How does a small binder grip a surface crowded with both kinds of charge? This site on a RidA family protein from Actinomycetota mixes arginines, glutamates and an aspartate with a few small nonpolar side chains, spread over helices and loops. Water suits charged groups well, so a binder that covers them has to offer something in return.

The target sequence: MDRPMTRHHMFDPEGLPDAKGFSYGAVAAPGRTLYLAGITAEQPDGSFPDGIVAQFAEACRRVTRVIAEAGGDPSDLVSMTIYTTDVAGYKAHLRELGEAWREVFGRHYPPLALIGVAELFERDALIELVSVAVVPDRQPE

The starting binder, a nanobody (VHH): QVQLQESGGGLVQPGGSLRLSCAASGSISSINRMGWYRQPPGKQREWVATIYSSGIIDYADSVKGRFAISRDNAKNTVYLQMNDLKPEDTAVYYCNAIDDDYSSWGQGTQVTVSS

Here is the predicted structure of the unmutated complex.
């Protein structure tokens, strides 16, 4: 059995196609639910890193920054939807995207979805992450 | 599994400097990122800085420009150079490493900034 990366329970029911790079379900341990805004790699000057891999890596790091502000760590991510305007580019860079994911989250694979959209709010955004985390309870007193 | 040992804490006056070290041992080949967190007295642990295996570095706003994280791959050690220290930097500083399988934490080192 896999050693737990996270305190949350990730699972794949038997009989479903093999999950690659995600889990089918997550049951959160007790904690506080954190809803994150959609996060892109937009820089302060409005520019974006070149290419979907660089944008994905930066957006992932920002997801963990938000989780940290709420008192959690990257293993507290329990769900993510990945929106992209370039599904073909995503598929062409699966190895590099996987490496970017592991750099930020390790082998923590919560439920994920990759969804192609016609456009994102910012013209130069290739990818936007919508995430949910469950962070630990605050200590009493 | 990764083992982490912090060192370098102590008592320093405001405006002073300290350099924290975090030595990693054990199953270190798959470490993806290392970083520093701190727990001020009576407060929750807060993030300070991260260095990724790619070499990318990120800082909390409260320490940007004053603290510098760095890594010595030959020694498997991450450093936090803390300059222009302020009383609000007083905390126990914890090293964290994330590898493919675990989020690992050190035992912490006390930093006290007081006149």
């Amino acid at each position: 059995m896999d050693r737990p990366m996270t305190r949350h329970h990730m699972f794949d029911p038997e009989g479903l196609p093999d999950a690659k790079g995600f889990s089918y379900g997550a049951v959160a341990a007790p904690g506080r639910t954190l809803y994150l805004a959609g996060i892109t790699a937009e820089q302060p000057d409005g520019s974006f890193p070149d290419g979907i891999v660089a944008q994905f890596a930066e957006a992932c790091r920002r997801v963990t920054r938000v989780i940290a502000e709420a008192g959690g760590d990257p293993s507290d991510l329990v769900s993510m939807t990945i929106y992209t305007t370039d599904v073909a580019g995503y598929k062409a860079h699966l190895r590099e995207l996987g490496e970017a994911w592991r750099e930020v989250f390790g082998r923590h694979y919560p439920p994920l979805a990759l969804i192609g959209v016609a456009e994102l709010f910012e013209r130069d955004a290739l990818i936007e992450l919508v995430s949910v985390a469950v962070v630990p309870d605050r200590q009493p007193e | 599994q990764v083992q982490l040992q912090e060192s370098g804490g102590g008592l320093v006056q405001p405006g002073g400097s300290l350099r924290l070290s975090c030595a990693a041992s054990g199953s270190i080949s798959s470490i993806n990122r290392m970083g520093w967190y701190r727990q001020p007295p009576g407060k929750q642990r807060e993030w300070v800085a991260t260095i990724y295996s790619s070499g990318i570095i990120d800082y909390a706003d409260s320490v940007k420009g004053r603290f510098a994280i760095s890594r010595d791959n030959a020694k498997n050690t991450v450093y936090l150079q803390m300059n222009d220290l302020k009383p609000e930097d007083t905390a126990v500083y914890y090293c964290n490493a994330i590898d493919d399988d675990y989020s690992s934490w050190g035992q912490g080192t006390q930093v006290t900034v007081s006149s």

All the structures and binding outcomes described here are computed, and none comes from a measurement. Residues are numbered sequentially along each chain, not by an antibody scheme. Each round mutates the template, meaning the best design so far, and is judged against it. CDR1, CDR2 and CDR3 are the nanobody's variable loops.

## Round 1: Y52F and D100R

The binder's Y52, in CDR2, rests against target R61, E103 and V104. Its D100, in CDR3, lies along target R107, making a salt bridge and a backbone-to-backbone hydrogen bond.

The variant underperforms badly in silico, and no reliable complex emerges. An arginine facing R107 probably turns attraction into repulsion, though the lost tyrosine hydroxyl may also matter.

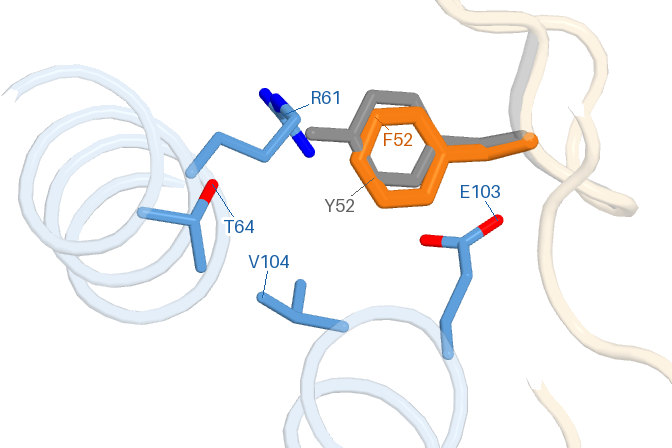
Y52F overlaid on the template's pose, with the old side chain in gray, the new one in orange, and target R61, T64, E103 and V104 in blue. Only one of the repeated predictions is pictured each time, with dashes for its possible hydrogen bonds; the text goes by what most predictions agree on, which may be fewer bonds.

## Round 2: S54N and D100H

S54, in CDR2, hydrogen bonds to target E103 through both side chain and backbone. It becomes asparagine, while histidine takes the aspartate's place opposite target R107.

Together they are predicted to impair binding severely. The binder cannot be placed with confidence. Histidine has no negative charge to offer R107, and asparagine may fit poorly beside E103.

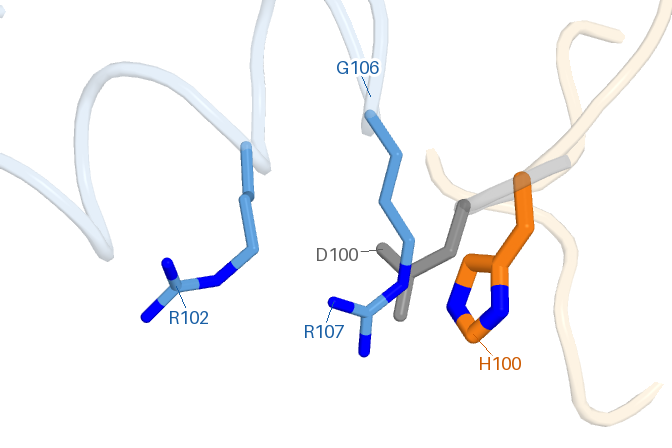
D100H beside target R102, G106 and R107.

## Round 3: D58N and D100R

Both of these binder aspartates form salt bridges, D58 in CDR2 with target R65 and D100 with target R107.

In silico, this pair underperforms by a wide margin. There is no dependable pose to inspect, but removing acids from two separate arginine contacts is a plausible cause.

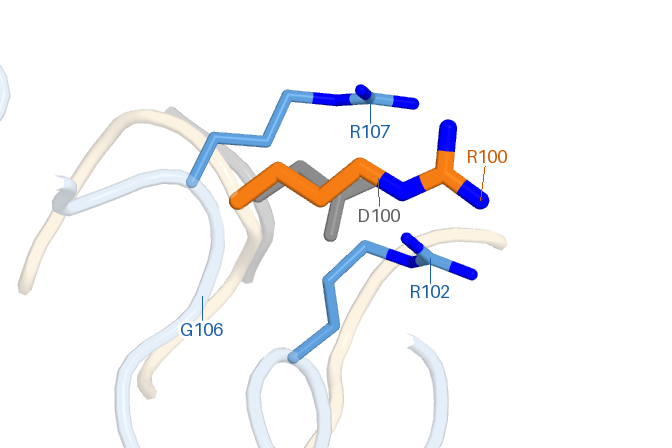
D100R overlaid on the template's pose, near target R102, G106 and R107.

## Round 4: R33T and S54A

R33, in CDR1, leans on target V104 and hydrogen bonds to its backbone. Binder S54 supplies a hydroxyl to target E103. Both side chains get smaller.

Predicted binding is greatly impaired, and the binder's position becomes uncertain. Alanine has no hydroxyl and threonine lacks arginine's reach, so the hold on the end of this target helix may loosen.

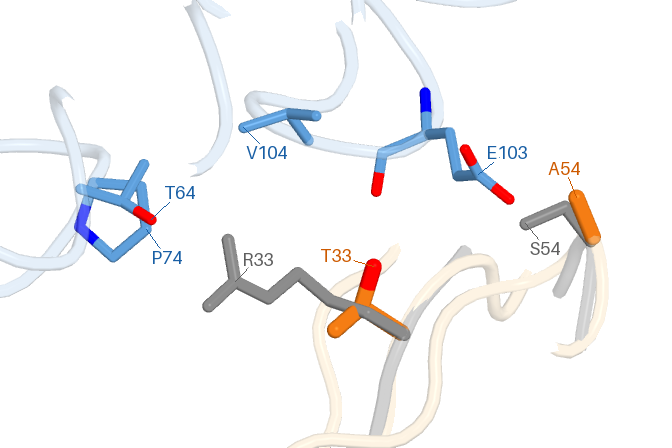
R33T and S54A on the template's pose, with target T64, P74, E103 and V104.

## Round 5: R33I and D100Y

Isoleucine replaces the binder arginine that touches target V104, and tyrosine replaces the aspartate paired with target R107.

The result heavily underperforms the template in silico, with no convincing bound arrangement. A bulky neutral ring may be a poor partner for R107 here, but its effect cannot be separated from the isoleucine's.

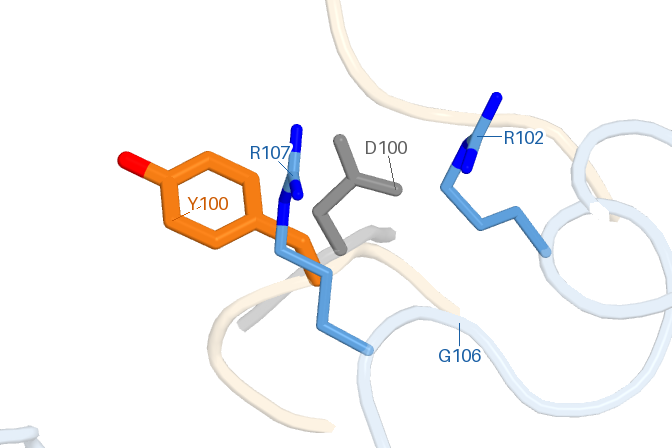
D100Y on the template's pose, with target R102, G106 and R107.

## Round 6: D100Q and Y102I

Both mutations fall in CDR3, where D100 engages target R107 and Y102 only grazes target M5.

They are predicted to impair binding sharply, and the new contacts cannot be read reliably. Glutamine is polar, but it is longer than aspartate and uncharged, so the missing salt bridge is one suspect.

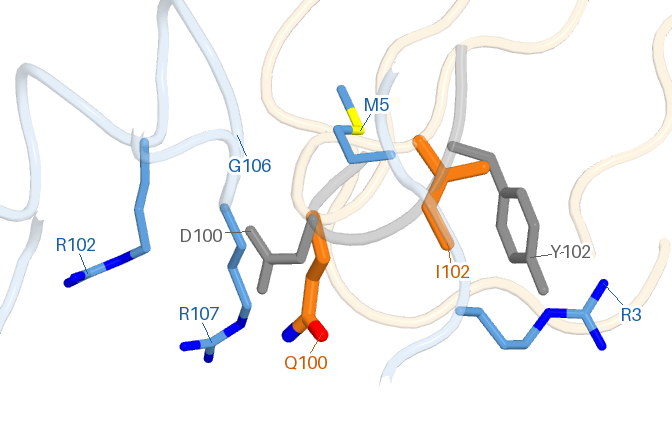
D100Q and Y102I on the template's pose, with target R3, M5, R102, G106 and R107.

## Round 7: R33L and Y102H

Leucine takes over from binder R33, which touches target V104 and bonds to its backbone. Histidine replaces the binder tyrosine at the fringe of target M5.

This variant outperforms the template in silico, and both mutations carry forward. L33 keeps the V104 contact without the hydrogen bond, and H102 still only brushes M5. In the binder's framework, Y37 and Q44 gain hydrogen bonds to the backbones of target G72 and Q139 respectively, and W47 reaches target E69. Binder S53 loses a hydrogen bond to target E103.

Leucine against valine is a natural nonpolar match and avoids burying a charge, which may help the binder settle. Neither mutation is tested alone, so the credit belongs to the pair.

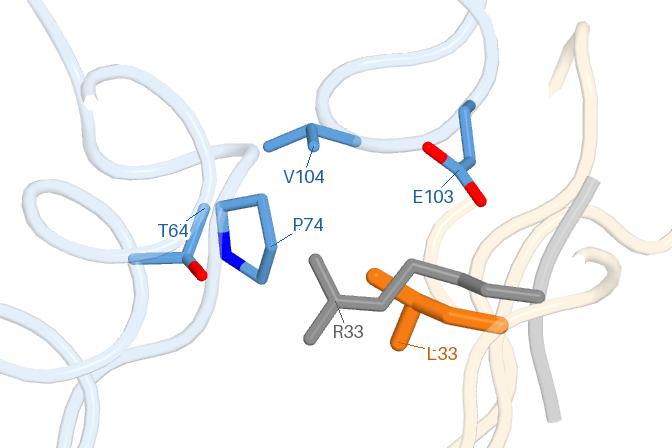
R33L among target T64, P74, E103 and V104.

## Round 8: Y52E and S103Q

In the new template, binder Y52 covers target R61, E103 and V104 and also hydrogen bonds to T64. S103, in CDR3, hydrogen bonds to target D73.

Modelled binding is severely impaired, leaving no trustworthy pose. Glutamate might pair with R61, but it gives up the ring's broad surface and brings a negative charge near E103. Glutamine may also be too long for the D73 bond.

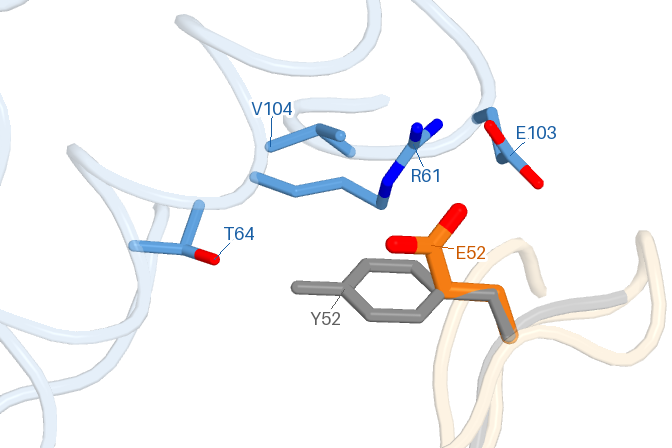
Y52E on the template's pose, with target R61, T64, E103 and V104.

## Round 9: Y52E and D58S

The same replacement of the binder's ring now comes with a serine at D58, which lies against target R65 and forms a salt bridge with it.

This combination also underperforms drastically in silico. No clear complex forms, plausibly because CDR2 surrenders aromatic packing and a charge pair at once.

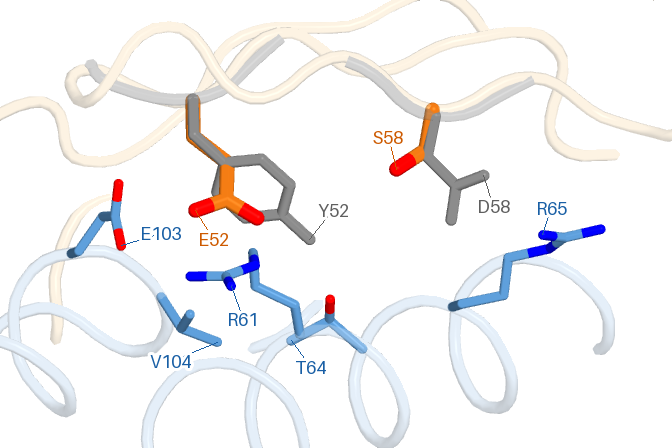
Y52E and D58S on the template's pose, with target R61, T64, R65, E103 and V104.

## Round 10: L33V and H102Y

Binder L33, resting on target V104, is shortened to valine. Binder H102, in faint contact with target M5, reverts to tyrosine.

The variant underperforms in silico. V33 still meets V104, while Y102 finds no consistent partner. Leucine may fill the space better, or histidine may suit the edge of the site, but the contacts do not settle which.

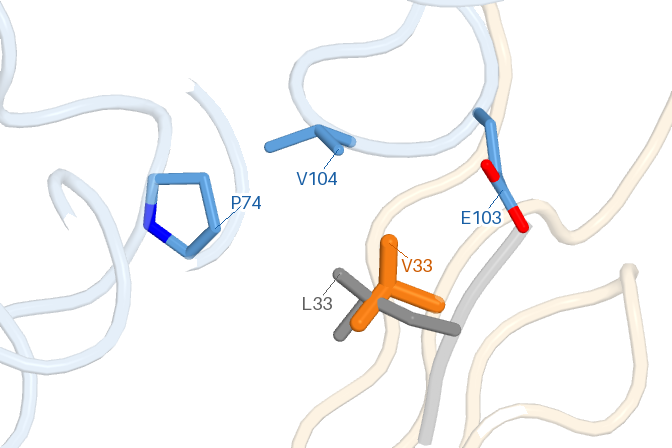
L33V beside target P74, E103 and V104.

## Round 11: L33M and D58S

Flexible methionine replaces the binder leucine on target V104, and serine replaces the aspartate facing target R65.

These changes are predicted to impair binding greatly, and the pose is unresolved. Methionine stays nonpolar, so suspicion leans toward the lost salt bridge, although D58S is not isolated.

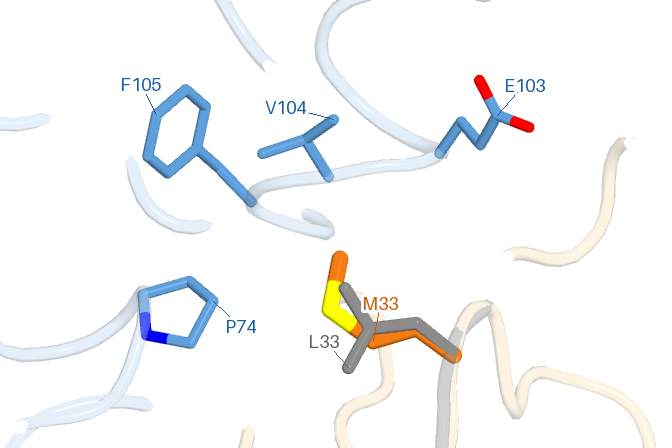
L33M on the template's pose, with target P74, E103, V104 and F105.

## Round 12: I98V and D100Y

I98, in CDR3, sits against the ring of target P74. It loses a carbon, while the binder's partner for target R107 becomes tyrosine.

In silico the design underperforms severely, without a credible docked structure. The tyrosine shared with round 5 is a likely contributor, and looser packing on P74 could add to the cost.

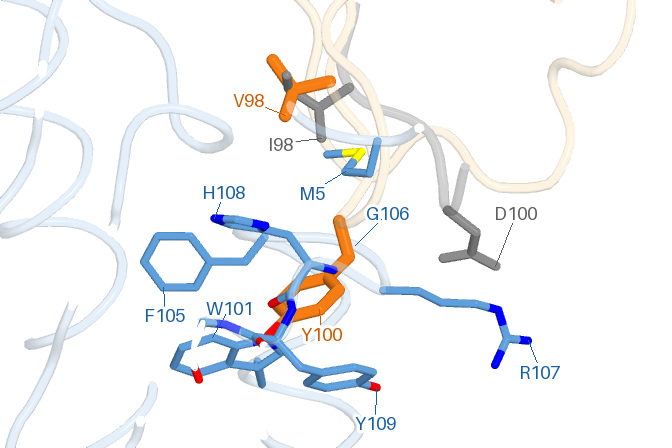
D100Y and I98V on the template's pose, with target M5, W101 and F105 through P110.

## Round 13: N96K and D101E

In CDR3, N96 lightly touches target D73, and D101 makes a backbone-to-backbone hydrogen bond with target M5.

The pair is predicted to impair binding strongly. No pose is reliable enough to show why. Lysine near an aspartate looks attractive and glutamate preserves the charge, but both mutations lengthen side chains where the loop may have little room.

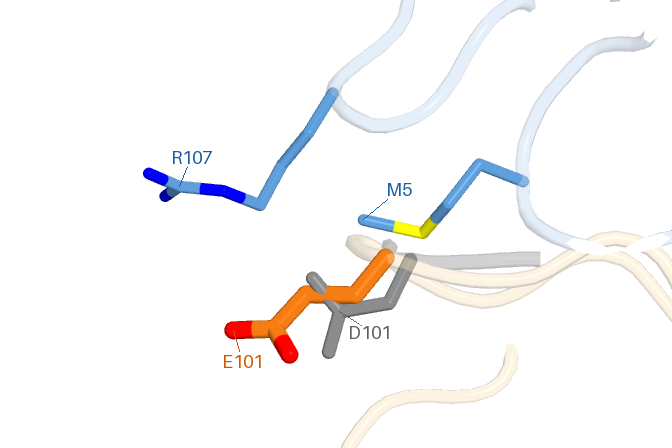
D101E near target M5 and R107.

## Round 14: S53D and D100E

S53, in CDR2, now makes only glancing contact with target E103. It becomes an acid, while the binder acid paired with target R107 grows by one carbon.

A large impairment of binding is predicted, and the complex is poorly defined. D53 may repel E103, and E100 may be too long to keep both the salt bridge and the backbone pairing.

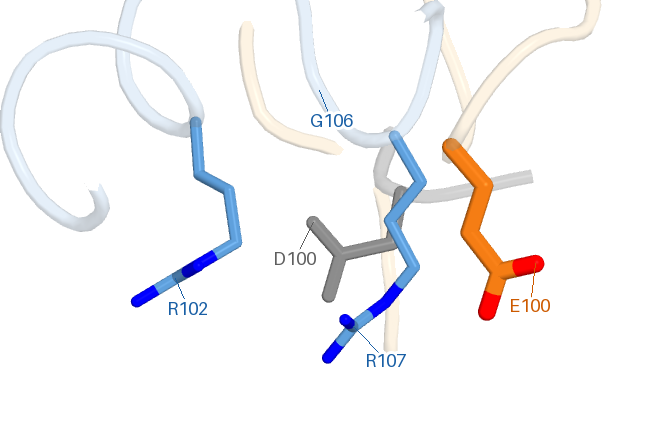
D100E beside target R102, G106 and R107.

## Round 15: S53N and D100A

The binder serine at the edge of target E103 becomes asparagine, and the side chain bridging to target R107 is cut to a methyl group.

This variant underperforms in silico, though less drastically than the earlier D100 variants. N53 just skims E103. A100 loses the salt bridge but keeps its packing and backbone bond with R107. Binder N32 lets go of target R102, and binder Q44 loses its bond to target Q139.

The surviving backbone bond suggests that small size matters at position 100, alongside charge.

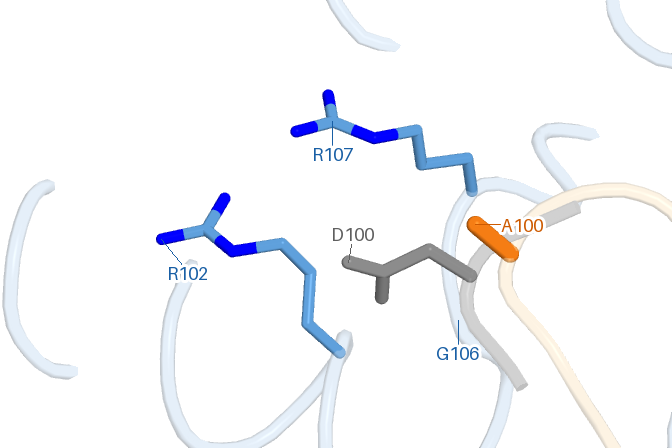
D100A beside target R102, G106 and R107.

## Round 16: Y52W and D100E

Tryptophan enlarges the binder ring that touches target R61, T64, E103 and V104. Glutamate again lengthens the acid opposite target R107.

The mutations are expected to impair binding severely, and no firm pose results. Tryptophan lacks the hydroxyl that bonds to T64 and may crowd its neighbors, but D100E could also be responsible.

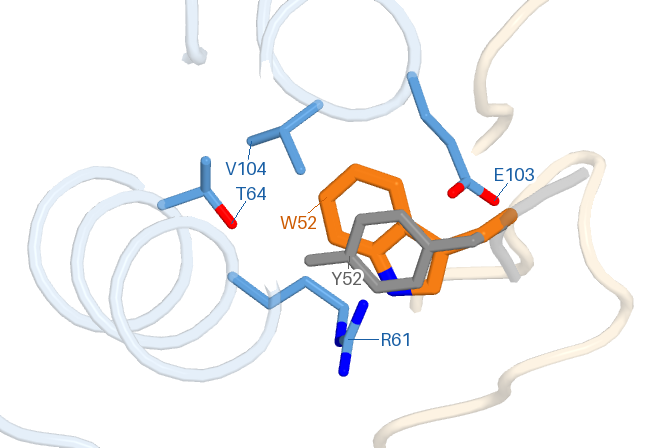
Y52W among target R61, T64, E103 and V104.

## Round 17: D58L and S103G

Binder D58 pairs with target R65, and binder S103 hydrogen bonds to target D73. They become leucine and glycine.

The design underperforms by a long way in silico, with its placement left in doubt. Neither replacement can make the original side chain's polar contact, which probably accounts for the drop.

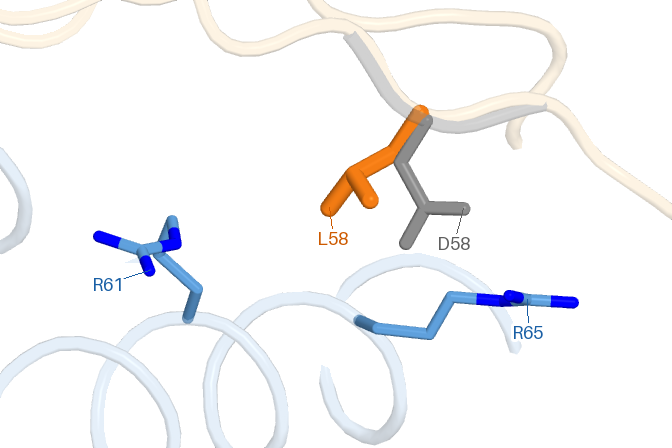
D58L on the template's pose, with target R61 and R65.

## Round 18: Y59D and D101G

Y59, in CDR2, has only marginal contact with target R65. D101, in CDR3, bonds backbone to backbone with target M5.

This variant far outperforms the template in silico, and both mutations are kept. D59 remains marginal to R65, while G101 lightly brushes target S75 and F105 through H108. Binder N32 leaves target R102 to hydrogen bond with the backbone of target V104. Binder L33 shifts from V104 to target P74, and binder N96 gains a hydrogen bond to target D73.

Glycine's small size and flexibility may let CDR3 nestle closer, and D59 adds negative charge near an arginine. Either or both could drive the gain.

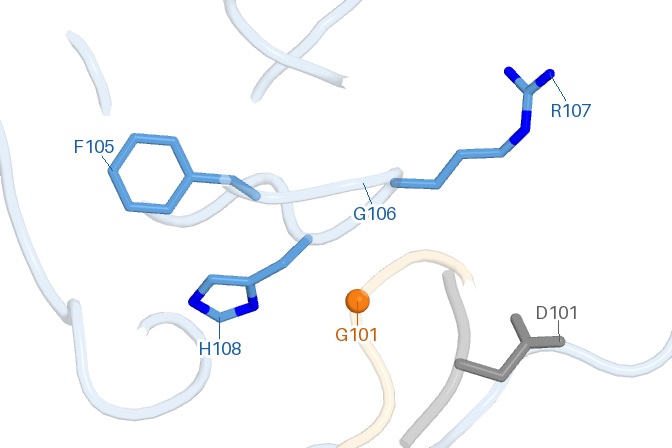
D101G with the earlier binder overlaid on the new pose, beside target F105, G106, R107 and H108.

## What this target wants

The best design comes from round 18 and carries R33L, Y59D, D101G and Y102H. It greatly outperforms the starting nanobody in silico, and its interface is predicted with confidence.

Its sequence: QVQLQESGGGLVQPGGSLRLSCAASGSISSINLMGWYRQPPGKQREWVATIYSSGIIDDADSVKGRFAISRDNAKNTVYLQMNDLKPEDTAVYYCNAIDDGHSSWGQGTQVTVSS

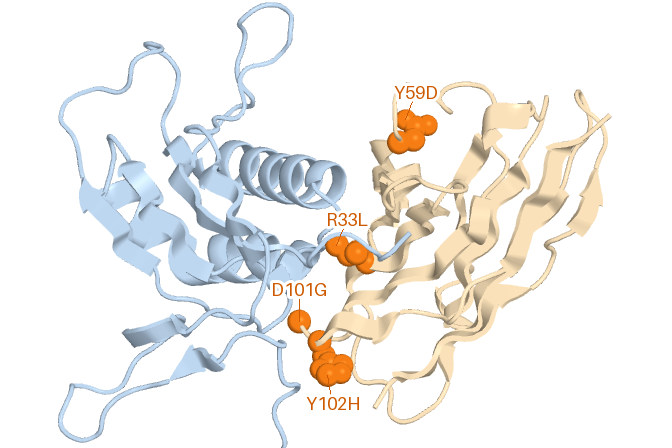
The whole final complex, with the target in pale blue, the binder in pale orange and the side chains that differ from the start as orange spheres.

The predictions favor short acids opposite the target's arginines: binder D58 for R65, and binder D100 for R107, where the backbones also pair. They favor tyrosine at binder position 52, with its ring across target R61, E103 and V104 and its hydroxyl available to T64. Nonpolar binder L33 and I98 meet target P74, while the framework's W47 covers target R65, A68 and E69.

Compact, neutral polar groups serve the target's acids, with binder S54 bonding to E103, and binder N96 and S103 to D73. The favored CDR3 also has glycine at 101 and histidine at 102, which in the final complex rests on target P4 and bonds to the backbone of M5.

Because the mutations come in pairs, lessons about single positions remain inferences. Within that limit, the predictions argue against removing the charge at binder position 58 or 100, replacing the tyrosine at 52, or lengthening side chains where CDR3 meets the target. Most consistently, they disfavor anything larger than aspartate at position 100, even another acid.